Researcher: The target is a heavy metal-associated domain protein from Prevotellaceae: MKKMVLALAALLCMGAANAKTVKTTFEVNGNCENMCKPTIEKAAQRVPGVVSAKWNVKTHQLSLVYNDTQTSPEKVQKAIAAKGYDAGKVRATDAAYNSLHKCCQYKRK

The starting nanobody, numbered sequentially, is: QVQLVESGGGLVQPGGSLRLSCAASGFTFSKIGMNWVRQPPGKGLEWVSDIDADGSDKTYVDSVEGRFTIIRDNDKKMVYLQMTSLKTEDTAVYYCAKDAPEGEIEEFPHEGQGTQVTVSS

A model of the two together, with the target as the first chain:
């Protein structure tokens, strides 16, 4: 019990001292502004620690602003991929991809 | 050499307005997204807003949405932050920052000295 209390206190102190808001970009496959863009952005925005997510249909780039102690690009990519969209290095399952509306079923590599 | 020079800060009462300016040089401004970040007293940098290269997409942190507007002028190589309905919690040094290259993590190292905004009654 004493060791767990000390570890929790140390973890909280380190987390508060090291929190940073950072920005990165990664590719998210998708093909339309009306259906893919809102779905991709909402999937990313719902991840705790995401401050902003914006996906550009022309470049296929998602711009992600996030708190680096709460989340990571990989966690966001997994959330997007769960909706059927390949994101960064994370490939959506065939089941998730095939559940997309037919007009959203982009060409996969 | 990348240079970003911020200006337009000042002392203003709550509810007031300011327009910050950022003059950019040393890179192809029209091809790079731009950001405003701020550092409140005794705190780390906070991201405030961004605008993509052609100015078509803008986003804001929730606490300033509806009050702040980011604007760019690619001909003059300028970014602005129009601030209205200012609150005491908006007190900070404000910096502009260019986007990092695609795929890299941007930690917002500021290039300029920033401009002080103080909101106090």
């Amino acid at each position: 019990m004493k060791k767990m209390v000390l570890a929790l206190a140390a973890l909280l102190c380190m987390g508060a001292a090291n929190a940073k808001t950072v920005k990165t970009t990664f590719e998210v496959n998708g093909n339309c502004e009306n259906m893919c863009k809102p779905t991709i952005e909402k999937a990313a925005q719902r991840v705790p620690g995401v401050v902003s997510a914006k996906w550009n249909v022309k470049t296929h780039q998602l711009s992600l602003v996030y708190n680096d102690t709460q989340t990571s690009p990989e966690k966001v990519q997994k959330a997007i991929a769960a909706k059927g969209y390949d994101a960064g290095k994370v490939r959506a399952t065939d089941a998730a991809y095939n559940s997309l509306h037919k007009c959203c079923q982009y060409k996969r590599k | 050499q990348v240079q970003l020079v911020e200006s337009g800060g000042g002392l203003v009462q709550p509810g007031g307005s300011l327009r910050l300016s950022c003059a950019a040089s040393g890179f192809t401004f029209s091809k790079i997204g731009m950001n405003w970040v701020r550092q409140p007293p005794g705190k780390g940098l906070e991201w405030v807003s961004d605008i993509d290269a052609d100015g078509s997409d803008k986003t804001y942190v929730d606490s300033v949405e509806g009050r702040f507007t980011i604007i760019r002028d690619n001909d003059k190589k300028m970014v602005y932050l129009q601030m209205t309905s200012l609150k005491t919690e908006d007190t900070a040094v404000y910096y502009c920052a260019k986007d990092a290259p695609e795929g890299e993590i941007e930690e917002f190292p500021h290039e300029g000295q920033g401009t002080q905004v103080t909101v106090s009654s």

Modeller: Every structure and outcome here is a computed prediction, and none has been measured.

Researcher: In the first round, is the nanobody with Glu106→Asp and Phe108→Tyr going to bind the target worse?

Modeller: Yes, it is predicted to bind worse. Originally, Glu106 forms a backbone-to-backbone hydrogen bond with target Lys23 and rests against it, while Phe108 lies against target Val22 and Lys23. The variant has no reliable placement, so neither mutation can be singled out. The starting design remains the incumbent, our best so far.

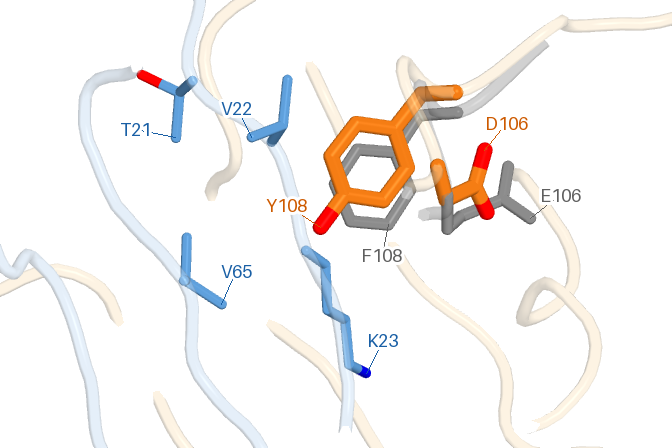
Phe108→Tyr and Glu106→Asp near target Val22, Lys23 and Val65, with old side chains gray, new ones orange and target residues blue. Only one of the repeated predictions is pictured each time, with dashes for its possible hydrogen bonds; the text follows the consensus of the predictions, so the two can differ.

Researcher: Should I expect Thr28→Asn to leave binding intact, or change it?

Modeller: Expect it to stay intact. Neither residue makes steady contact with the target. Elsewhere, binder Asp50 loses its salt bridge to target Lys54 without evident cost. The incumbent stays.

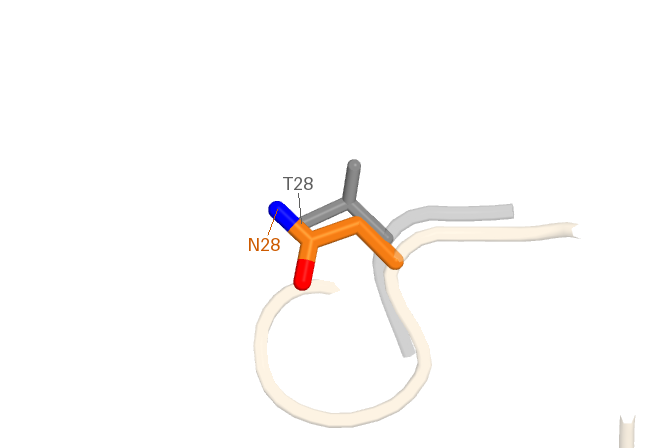
Thr28→Asn, with no target residue close enough to draw.

Researcher: How does Asp50→Asn with Ile105→Tyr look for binding?

Modeller: Poor; predicted binding deteriorates sharply, and both are dropped. In the incumbent, Asp50 forms salt bridges with target Lys23 and Lys54, and Ile105 sits against target Val22. The variant cannot be placed with confidence. Neutralizing an acid between lysines is a plausible cause, though the bulkier tyrosine could also contribute.

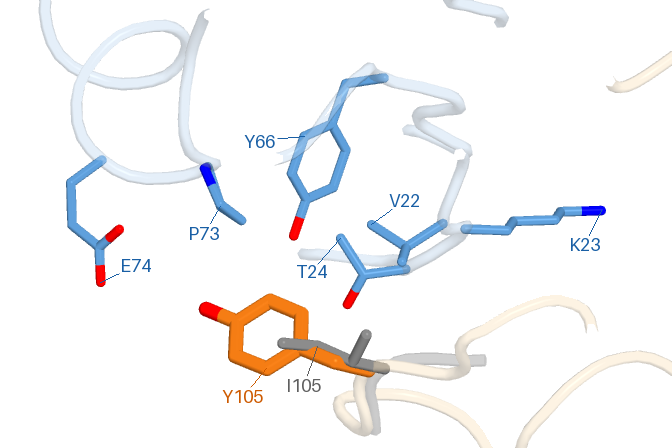
Ile105→Tyr near target Val22, Lys23, Thr24 and Tyr66.

Researcher: Would the nanobody bind better or worse after Asp50→Tyr and Gly103→Lys?

Modeller: Far worse, the prediction says, so neither is kept. Tyrosine cannot supply Asp50's salt bridges, and lysine adds bulk and positive charge where Gly103's backbone hydrogen-bonds to target Thr25. Either might be responsible, but there is no dependable structure to inspect.

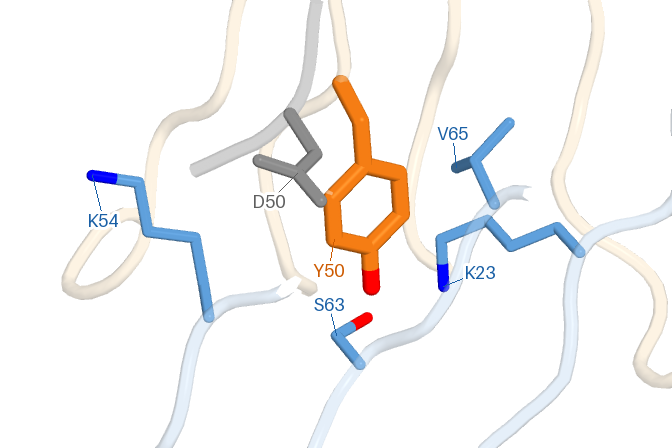
Asp50→Tyr near target Lys23, Lys54, Ser63 and Val65.

Researcher: Is Asp57→Glu with Gly103→Leu neutral as far as binding goes?

Modeller: No, it's predicted to be detrimental, and the incumbent stands. Asp57 normally leans on target Lys54, and the new contacts are uncertain. Gly103 is again replaced, so perhaps its backbone bond to target Thr25 needs a small, flexible residue, but the partner mutations prevent a firm conclusion.

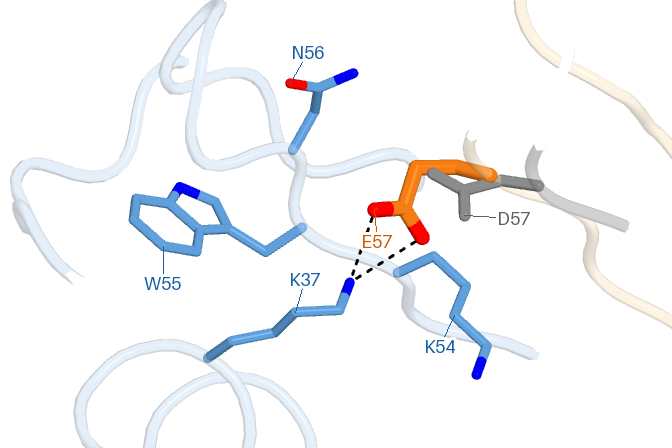
Asp57→Glu near target Lys37, Lys54, Trp55 and Asn56.

Researcher: Is Gly55→Asp with Glu106→Ile harmful or helpful to the complex?

Modeller: Helpful, as modelled, and both enter the incumbent. Like the glycine, Asp55 has no steady target contact here, but nearby binder Asp52 gains a salt bridge to target Lys54. Ile106 keeps the backbone bond and packing with target Lys23, so neither requires an acid. Isoleucine favors an extended backbone and may suit pairing with this target strand, although the credit belongs to the mutations jointly.

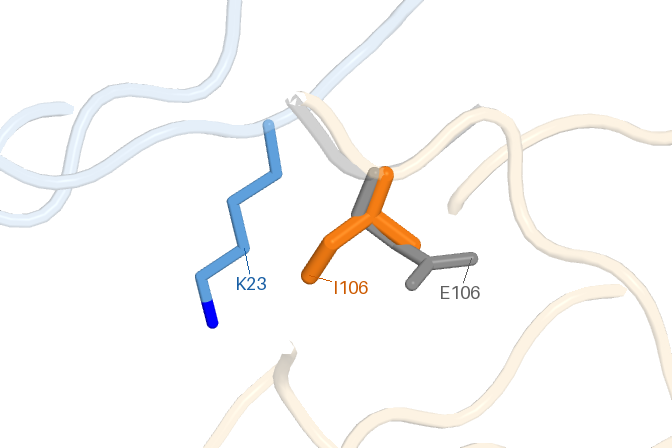
Glu106→Ile beside target Lys23.

Researcher: Is the Glu102→Arg variant going to bind worse?

Modeller: No, predicted binding is better, and Arg102 is carried forward. It still lies against target Gln61, though glutamate's hydrogen bond to that residue is gone. New backbone hydrogen bonds link binder Asp57 to target Lys54 and binder Gly103 to target Thr24. The gain may therefore come from the loops settling more favorably on the target's strands.

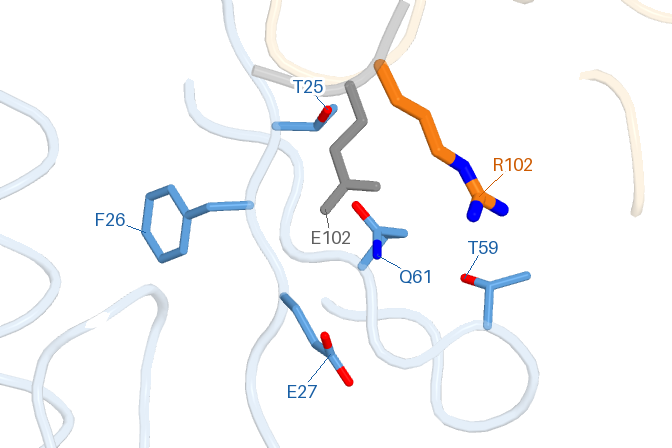
Glu102→Arg near target Thr25, Glu27, Thr59 and Gln61.

Researcher: Should I expect Ile105→Val to preserve binding, or change it?

Modeller: Preserve it, according to the prediction. Valine is a carbon shorter but still reaches target Val22, so either branched hydrophobic side chain seems sufficient. The incumbent keeps Ile105.

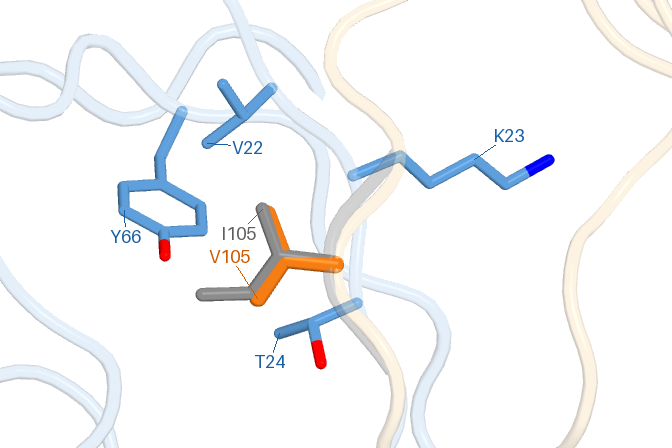
Ile105→Val near target Val22, Lys23, Thr24 and Tyr66.

Researcher: How do Lys58→Asn and Asp99→Ser look in this round?

Modeller: Poor; modelled binding deteriorates greatly, and neither is retained. Lys58 only grazes target Lys54, whereas Asp99 forms a salt bridge with target Lys23. Losing that charge pair is the likelier explanation, but the mutations come together and the variant has no trustworthy bound arrangement.

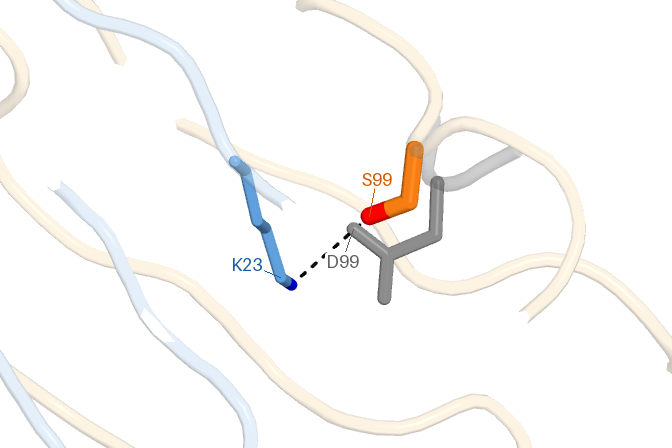
Asp99→Ser beside target Lys23.

Researcher: Would binding be better or worse after Ile51→Asp and Glu104→Leu?

Modeller: Much worse, by prediction, so the incumbent holds. Leu104 retains glutamate's backbone hydrogen bond to target Thr24. Ile51 just brushes target Lys54, and Asp51 has no stable contact. The nanobody shifts, losing hydrogen bonds from its Asp54 to target Asn56 and from its Thr59 to target Ser52. Position 51 usually faces a nanobody's core, so a charge there might distort the adjoining loop, though Leu104 cannot be cleared.

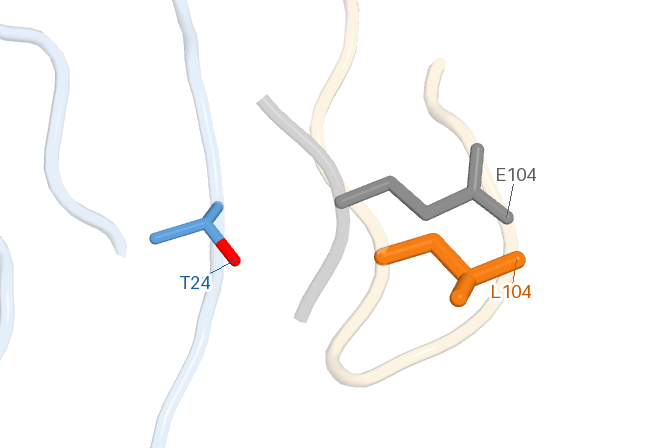
Glu104→Leu beside target Thr24.

Researcher: Is Asp54→Ser a neutral mutation for binding?

Modeller: No, it's computed to be detrimental, and Asp54 stays. The aspartate hydrogen-bonds to target Asn56, while serine makes no lasting contact. Binder Asp52 also loses its salt bridge to target Lys54. Binder Val61 gains packing against target Val51, apparently too little to compensate.

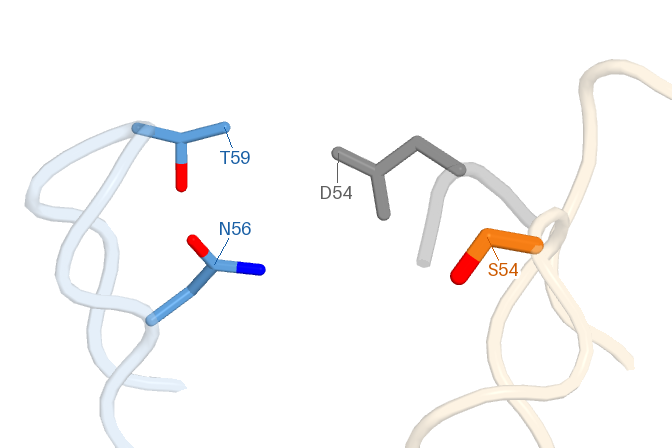
Asp54→Ser near target Asn56 and Thr59.

Researcher: Is the binder's Thr59→Asp harmful or helpful to the complex?

Modeller: Helpful in the prediction, and it joins the incumbent. Aspartate preserves threonine's hydrogen bond to target Ser52 and its contact with target Lys54, and now also packs against that serine. The closer fit, along with a negative charge near the lysine, probably explains the improvement.

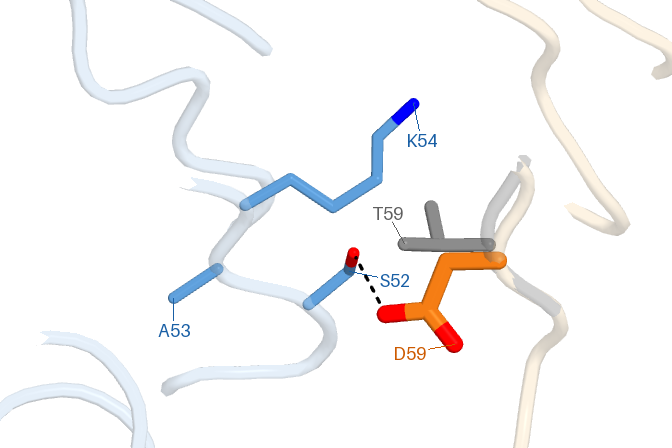
Thr59→Asp near target Ser52, Ala53 and Lys54.

Researcher: Is the Met34→Ile variant going to bind worse?

Modeller: No, it is expected to bind about equally. Neither side chain engages the target consistently, and one hydrophobic residue presumably substitutes for the other within the nanobody. Met34 remains.

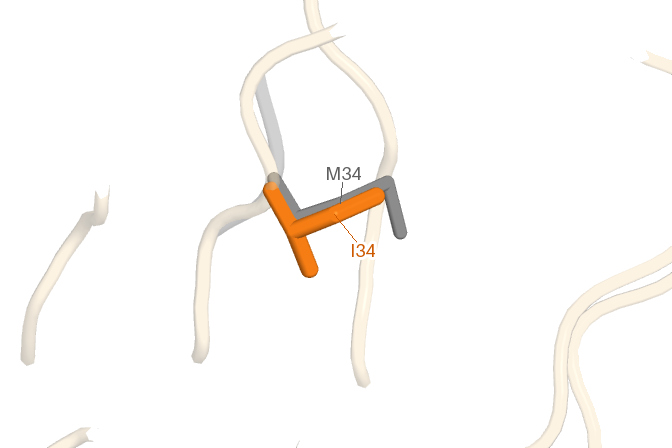
Met34→Ile, with no target residue near enough to show.

Researcher: Should I expect Asp52→Ser to leave binding intact, or change it?

Modeller: Expect a change for the worse, so Asp52 stays. Its salt bridge to target Lys54 disappears, and serine offers no steady replacement. Binder Asp50 also loses its bridge to that lysine, while binder Asp54 and Asp55, both hydrogen-bonded to target Asn56 in the incumbent, let go. This suggests Asp52 helps hold the whole acidic loop in position.

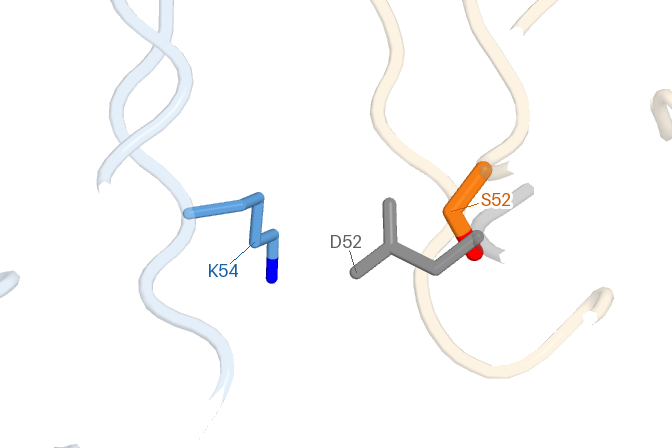
Asp52→Ser beside target Lys54.

Researcher: How does Asp52→Ser look when combined with Glu107→Thr?

Modeller: Poor; predicted binding falls below the incumbent's, and both are discarded. The same bonds to target Lys54 and Asn56 vanish. Glu107's salt bridge with target Lys20 also gives way to a glancing threonine contact with target Val22. Since Asp52→Ser is unfavorable alone, the separate cost of Thr107 is unclear.

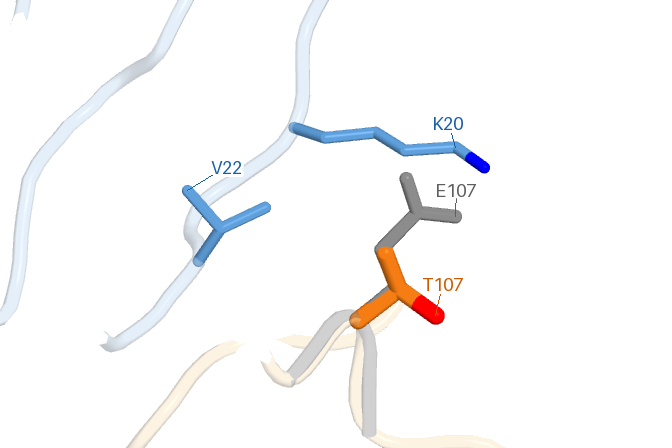
Glu107→Thr near target Lys20 and Val22.

Researcher: Would the present incumbent bind better or worse after Thr28→Asn?

Modeller: Neither; predicted binding is similar, as in the earlier round. Position 28 still has no regular contact with the target in either form, and threonine is retained.

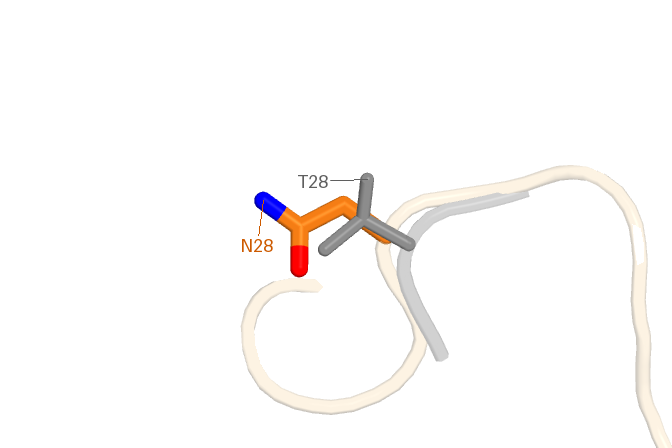
Thr28→Asn, with no target residue within drawing range.

Researcher: Is Ser56→Met neutral as far as binding goes?

Modeller: Yes, it is modelled as neutral, and Ser56 stays. Although its neighbors engage the target, neither serine nor methionine does so steadily, which probably explains why the larger side chain is tolerated.

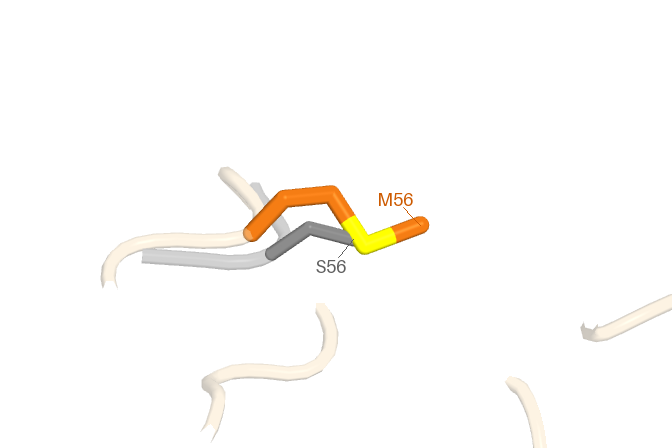
Ser56→Met, with no target residue close enough to appear.

Researcher: Which design comes out best overall?

Modeller: The one carrying Gly55→Asp, Thr59→Asp, Glu102→Arg and Glu106→Ile. It is predicted to bind far better than the starting design, with a confidently modelled interface.

Its sequence is: QVQLVESGGGLVQPGGSLRLSCAASGFTFSKIGMNWVRQPPGKGLEWVSDIDADDSDKDYVDSVEGRFTIIRDNDKKMVYLQMTSLKTEDTAVYYCAKDAPRGEIIEFPHEGQGTQVTVSS

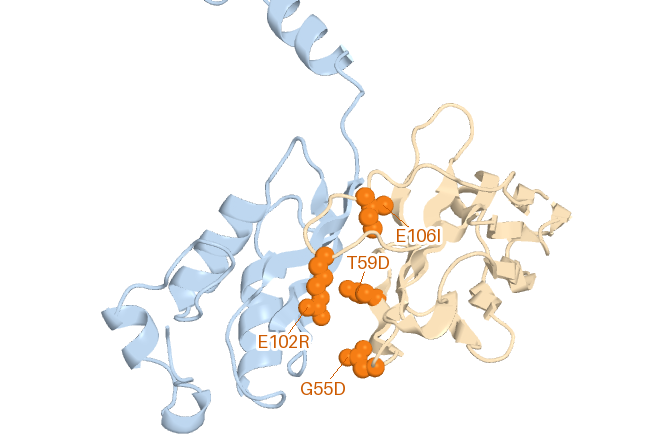
The final complex, with the target pale blue, the binder pale orange and side chains that differ from the start as orange spheres.

Researcher: What does this target want from a binder?

Modeller: The predictions favor acidic side chains around the lysines on its strands. Binder Asp50 and Asp99 pair with target Lys23, while Asp50 and Asp52 pair with target Lys54. Binder Asp59 fits against target Ser52 and Lys54, and Asp54 and Asp55 hydrogen-bond to target Asn56. The case is clearest for binder positions 52, 54 and 59, each changed alone.

They also favor a loop lying along target residues 22 to 25, held by backbone bonds from binder Gly103, Glu104 and Ile106. Arginine is preferred to glutamate at binder position 102, and isoleucine or valine serves at 105. Binder Phe108 covers target Val22 and Lys23, and the unvaried Trp47 covers target Val51, Ser52 and Val65.

The predictions argue against removing the acids facing target Lys23, Lys54 and Asn56. More tentatively, because the evidence comes from paired mutations, they discourage bulk at binder position 103 and charge at 51. The substitutions at binder positions 28, 34 and 56, which lack steady target contacts, offer no predicted gain.